User: The target is rubredoxin from Prosthecochloris: MNFLPSQSLYKHESAAVCADMQQMAIRLRQQRHVIISKKHRRRIIMEKWVCEPCGYVYDPEVGDPDNGIEPGTAFEDLPDDWVCPVCGVDKTLFEKES
The starting binder is: SAAMAKFRAAVREKMDEKGSKKDIANIIVDAVLDMPEEEQEELYPMFPEYLVRRILEKKAERS

Co-folded model of the target and the binder:
């Protein structure tokens, strides 16, 4: 059978695959946008927390990058072993700023 | 900074020694005041204003 799907059939299949890939890329971009928007909404409501003994303010918009905490990290999401970068006390000594 | 690391180590040591959480603010201030004054002055720019004020108040009481 000399009817191997030539480049013509492969091109048609490629064009259909290209259109499907473009549609999937649009869906993935939309899904990524929804995830990003959800993260931004959480960031809007993130509260600051104050180290009661020393007065250091943990600001989620700033994080604690020197200790591996990126901006946008809520206080509740900080590792349990995270400590105040000024005085070294644990999270149980922080109070929510209101 | 070497002064900051020394300060945090002193706070941890004093907290372990006393085994109490109720005077942590005083432990922090005492840890600063137990350091040489040159090292204390290196810490002040790194501290929240609240902490510096408490340190200076306690220092004045000791005078």
């Amino acid at each position: 059978m000399n009817f191997l799907p030539s480049q013509s059939l492969y091109k048609h299949e490629s064009a259909a695959v290209c259109a499907d890939m473009q549609q999937m890329a649009i869906r993935l971009r939309q899904q990524r946008h929804v995830i990003i928007s959800k993260k931004h909404r959480r960031r809007i409501i993130m509260e600051k927390w104050v180290c009661e003994p020393c007065g250091y303010v943990y600001d989620p918009e700033v994080g604690d990058p020197d200790n591996g905490i990126e901006p946008g990290t809520a206080f509740e999401d900080l590792p349990d072993d995270w400590v105040c970068p000024v005085c070294g006390v644990d999270k149980t000594l922080f109070e929510k700023e209101s | 900074s070497a002064a900051m690391a020394k300060f945090r180590a002193a706070v941890r040591e004093k907290m372990d020694e006393k085994g109490s959480k109720k005077d942590i603010a005083n432990i922090i201030v005492d840890a600063v005041l137990d350091m040489p004054e040159e090292e204390q002055e290196e810490l002040y720019p790194m501290f929240p204003e609240y902490l510096v004020r408490r340190i200076l108040e306690k220092k004045a009481e000791r005078s």

Expert: Every structure and binding effect described here is a computational prediction, not a measurement.

User: The binder's I24, in helix 2, rests against target P53 and L93. Does I24L raise, lower or preserve binding?

Expert: It lowers predicted binding sharply, and no reliable bound structure emerges. Leucine branches farther from the backbone than isoleucine, so its shape may fit poorly here. The starting design remains the current lead.

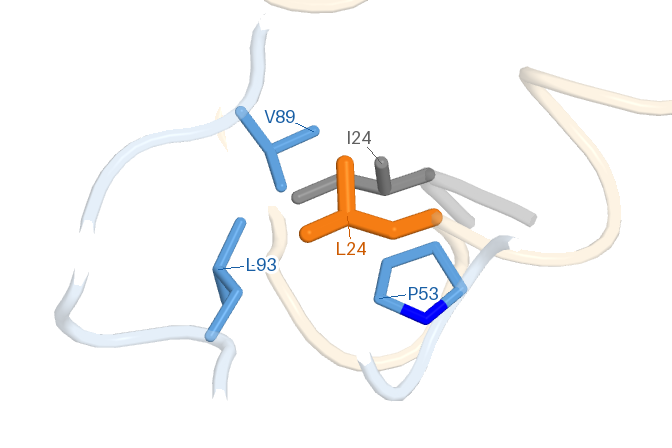
I24L near target P53, V89 and L93, with the old side chain gray, the new one orange and target residues blue. The close-ups each come from a single predicted structure, whose polar contacts are dashed; only those that persist from model to model count as bonds in the text.

User: Binder Y50, in helix 4, touches target C54. Could Y50R give a tighter hold?

Expert: Yes, a much tighter predicted hold. R50 hydrogen-bonds to the backbone of target E52 and lies against G55, while binder F7 and R8 gain contacts with target V86, and R8 with C87. A long, positive side chain probably suits the area around acidic E52. This mutant becomes the current lead.

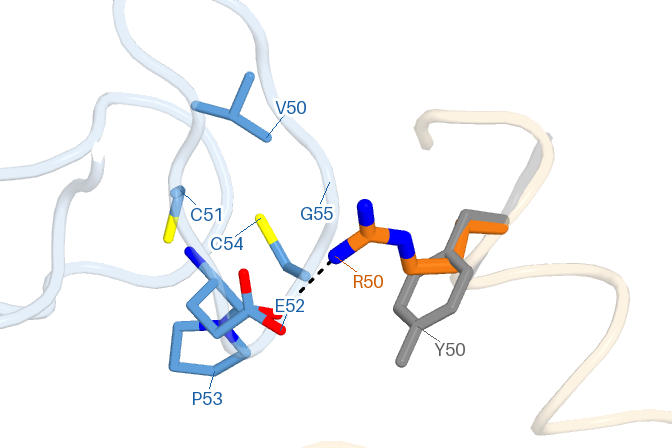
Y50R beside the target stretch from V50 to G55.

User: Binder I28, in helix 2, meets target P53 and C87. Is the I28L mutant a poorer binder than the current lead?

Expert: No, it is predicted to bind better. L28 keeps both contacts and reaches target C54. Binder L51 gains a backbone hydrogen bond with C54, and binder R54 a salt bridge with target E52, though F7 loses target V86. Leucine's shape may let the helices settle more snugly. I28L is kept.

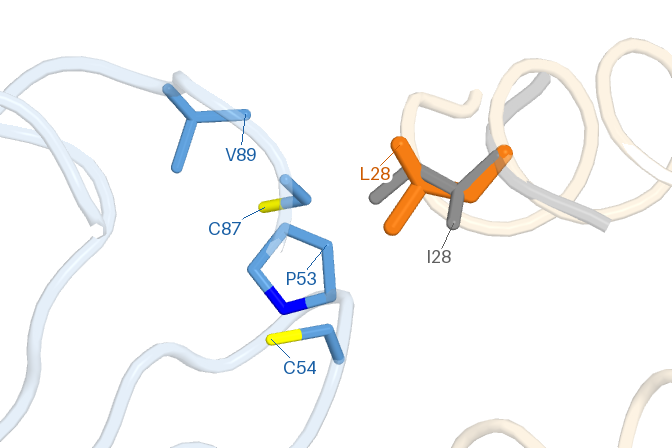
I28L among target P53, C54, C87 and V89.

User: Binder F7, in helix 1, touches target C87, and the binder's loop residue P48 covers target C54, G55, Y56 and V86. With F7Q and P48E, does the binder become less sticky?

Expert: Yes, far less sticky in the prediction, with no dependable placement on the target. Both mutations put polar groups against a largely nonpolar surface, so either could be responsible. Neither is kept.

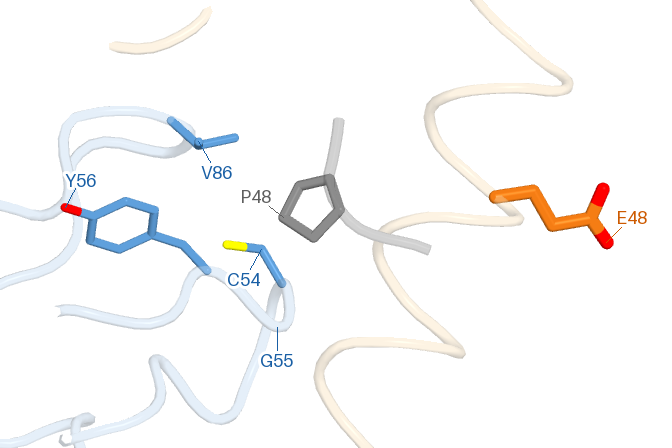
P48E laid onto the earlier design's pose, near target C54, G55, Y56 and V86.

User: Binder R8, in helix 1, hydrogen-bonds to the backbone of target P85 and touches V86 and C87. Which direction does binding move with R8Q?

Expert: Predicted binding stays about flat. Q8 bonds to the backbones of target P85 and V86 and still touches V86, but loses C87. The gain may offset the loss, and the charge seems dispensable. The current lead stands.

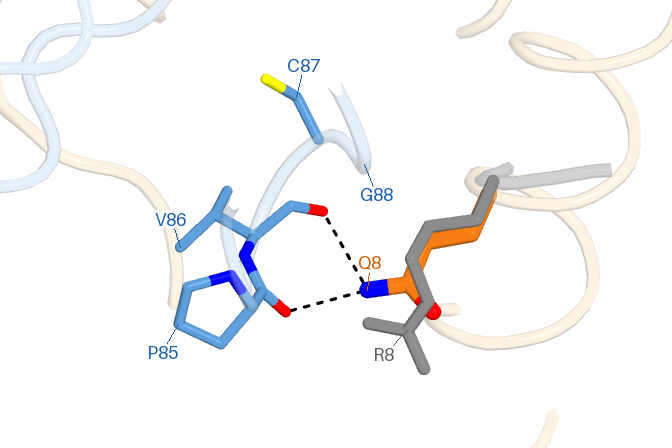
R8Q beside target P85, V86, C87 and G88.

User: Binder R50 bonds to the backbone of target E52 and contacts C54 and G55. Explain what R50K does to binding.

Expert: It impairs predicted binding. K50 keeps those contacts and even adds a salt bridge with E52, so the contacts don't explain the loss. Arginine stays.

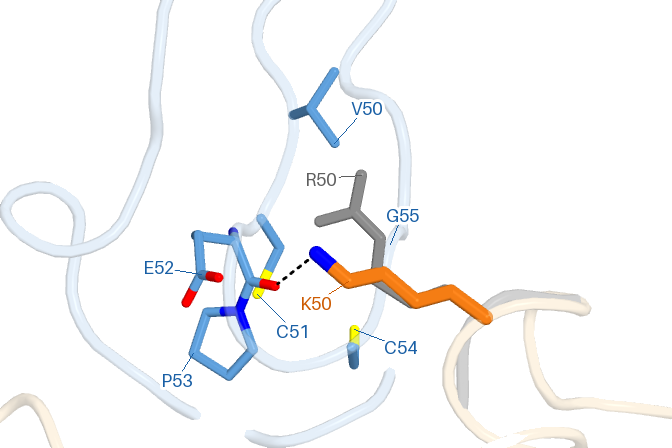
R50K with target E52, C54 and G55 and their neighbours.

User: Binder L51, in helix 4, leans on target C54, and their backbones share a hydrogen bond. Indicate whether L51G raises, lowers or preserves binding.

Expert: It greatly lowers computed binding, leaving the complex uncertain. Glycine could still make the backbone bond, so lost side-chain packing or a floppier helix is the likelier cause. L51 is retained.

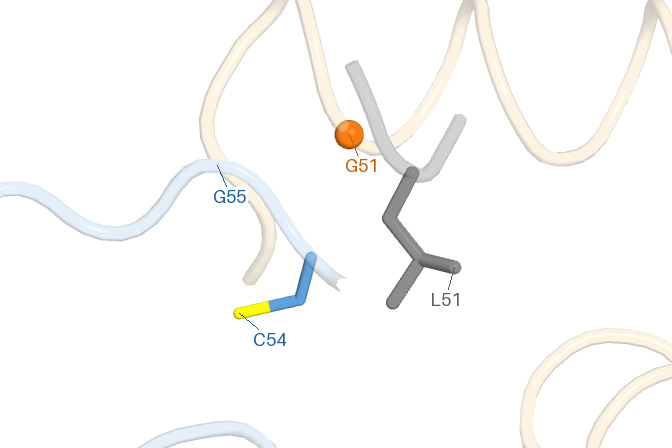
L51G next to target C54 and G55.

User: Binder F7 sits against target C87. Could F7N tighten the hold?

Expert: No, the predicted hold is far looser, with no convincing bound arrangement. Small, polar asparagine probably cannot replace the ring's nonpolar packing. F7 stays.

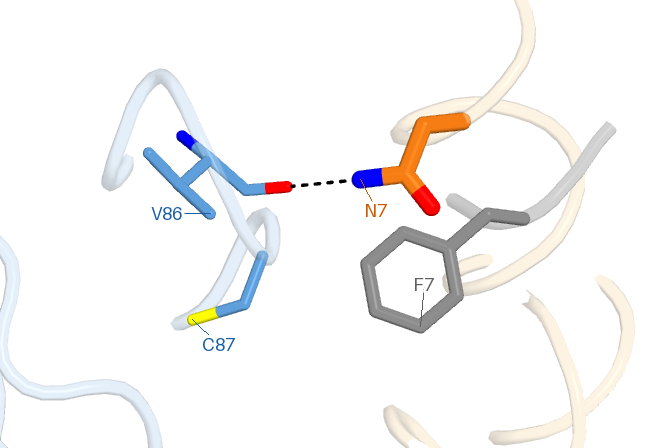
F7N near target V86 and C87.

User: F7K changes that same contact with target C87, and M46R changes a helix 3 residue that only grazes target V86. Is this double mutant a poorer binder than the current lead?

Expert: Yes, it is predicted to be far poorer, has no trustworthy placement and is dropped. This fits a need for a nonpolar residue at binder position 7, though M46R may contribute.

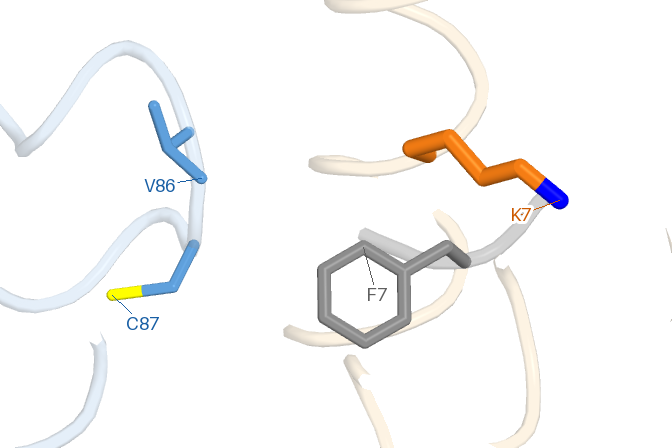
F7K beside target V86 and C87.

User: Binder F47, in a loop, presses on target V86. Does F47N make the binder less sticky?

Expert: Yes, it is modelled as much less sticky, with no clear way to dock. Asparagine likely covers the greasy valine poorly, and the ring may also support the binder's own fold. F47 remains.

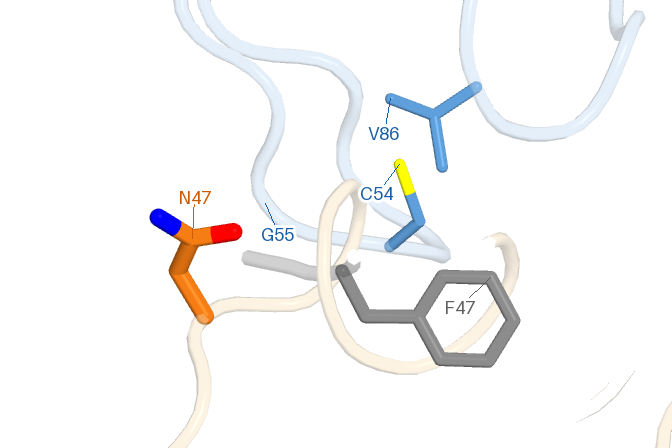
F47N laid onto the earlier design's pose, near target C54, G55 and V86.

User: Binder A25, in helix 2, brushes target P53, while R50 engages target E52, C54 and G55. Which way does binding move with A25I and R50Q?

Expert: Steeply downward, by prediction. I25 sits against P53, Q50 keeps arginine's contacts, and binder I24 shifts from target L93 to V89. Lost charge or crowding by I25 could matter, but their effects can't be separated. Both mutations are discarded.

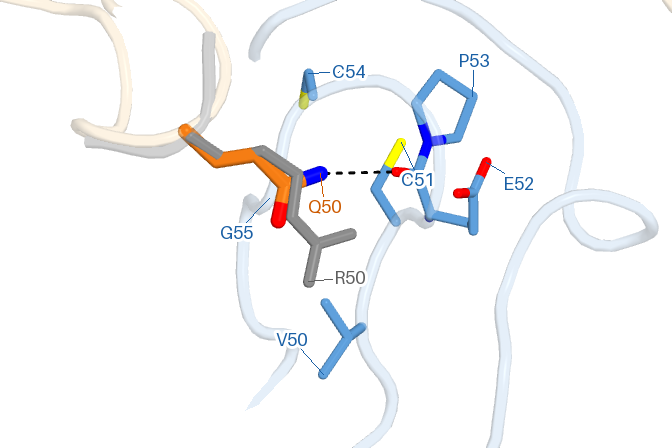
R50Q along target V50 to G55.

User: Binder P48 lies across target C54, G55, Y56 and V86. Explain what P48Y does to binding.

Expert: It severely impairs predicted binding. Y48 loses C54 but keeps the others, and binder R54 gains a hydrogen bond to the backbone of target E52. Proline's compact, rigid ring may shape the loop to fit this surface. P48 stays.

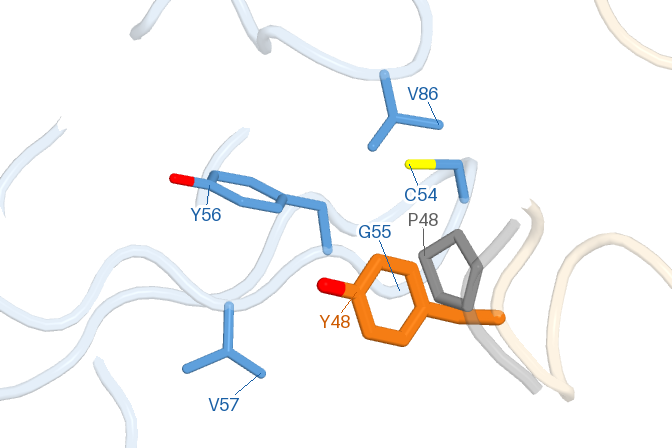
P48Y with target C54, G55, Y56, V57 and V86.

User: Binder A25 lightly touches target P53, and binder R54, in helix 4, bonds to that proline's backbone and forms a salt bridge with target E52. Do A25Q and R54M together raise, lower or preserve binding?

Expert: They lower predicted binding. Q25 contacts P53 and bonds to its backbone, but M54 only skims it. Losing arginine's polar interactions plausibly outweighs the gain, although neither mutation is seen alone. The current lead is unchanged.

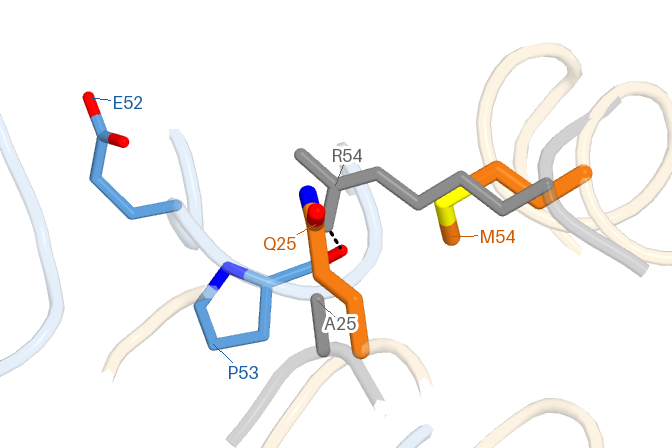
R54M and A25Q near target E52 and P53.

User: Binder R8 contacts target P85, V86 and C87, and binder I24 meets target P53 and L93. Could R8Q with I24A give a tighter hold?

Expert: Yes, a tighter hold is predicted. Q8 bonds to the P85 and V86 backbones, A24 still reaches P53 and L93, and binder R54 adds a bond to the backbone of target E52. Since R8Q alone changes little, I24A probably drives the gain, by itself or together with Q8, perhaps by letting helix 2 sit closer. This mutant becomes the current lead.

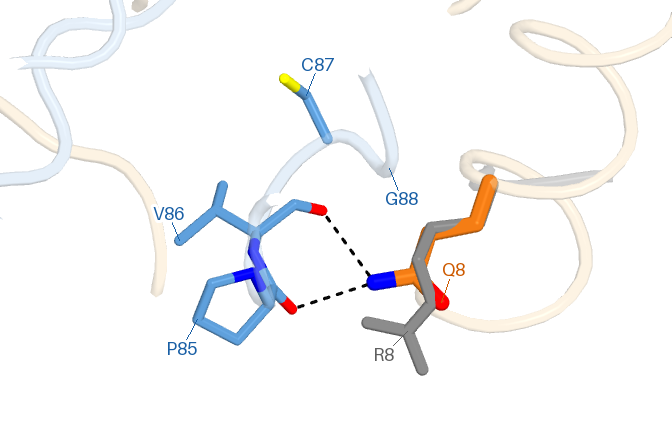
R8Q facing target P85 through G88.

User: Binder A2, in helix 1, makes no lasting contact with the target. Is the A2R mutant a poorer binder than the current lead?

Expert: No, it is predicted to be roughly equivalent. R2 also finds no consistent partner, probably because it lies away from the interface. A2R is not adopted.

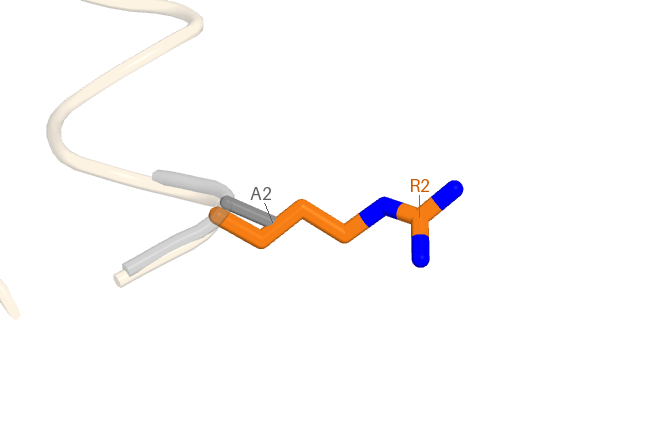
A2R, with no target residue close enough to draw.

User: Binder V11, in helix 1, grazes target C87 and V89, while R54 engages target E52 and P53. With V11E and R54E, does the binder become less sticky?

Expert: Yes, it is expected to be far less sticky, and its position on the target is unresolved. E54 may repel target E52, and E11 may bury a charge among nonpolar groups. Either could be the cause, and neither is kept.

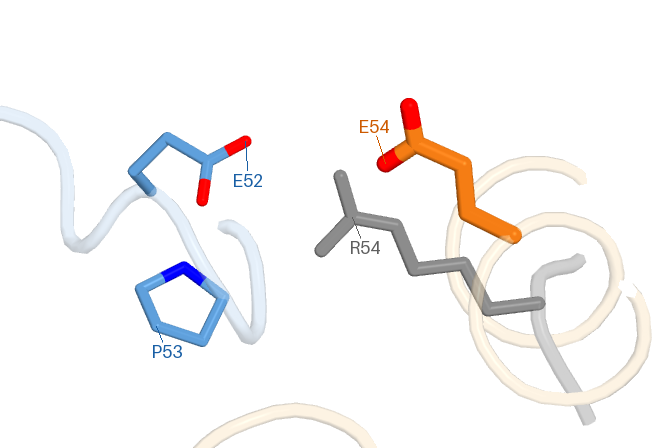
R54E laid onto the earlier design's pose, beside target E52 and P53.

User: Which design is best overall?

Expert: The one carrying R8Q, I24A, I28L and Y50R, predicted to bind far better than the start, with a confidently modelled interface: SAAMAKFQAAVREKMDEKGSKKDAANILVDAVLDMPEEEQEELYPMFPERLVRRILEKKAERS

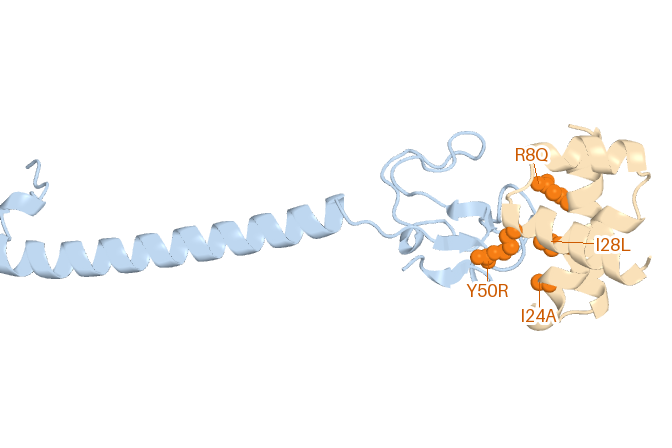
The final complex, with the target pale blue, the binder pale orange and side chains that differ from the start as orange spheres.

User: What does this target want from a binder?

Expert: The predictions favor a nonpolar centre, with binder F7, L28, F47, P48 and L51 covering target P53 to Y56, V86 and C87. Shape counts too: they prefer leucine to isoleucine at 28, proline to tyrosine at 48 and, alongside Q8, a small alanine at 24.

Around that centre, they favor hydrogen-bond donors. Binder R50 and R54 reach the backbone of target E52, and R54 also pairs with its charge. Glutamine or arginine at binder position 8 reaches the backbone of target P85. Binder K21 bonds to target T92, though no mutant tests it.

They argue against polar replacements for F7 or F47, leucine at 24, lysine at 50 and glycine at 51. Replacing R54 also looks unfavorable, but that evidence comes only from double mutants.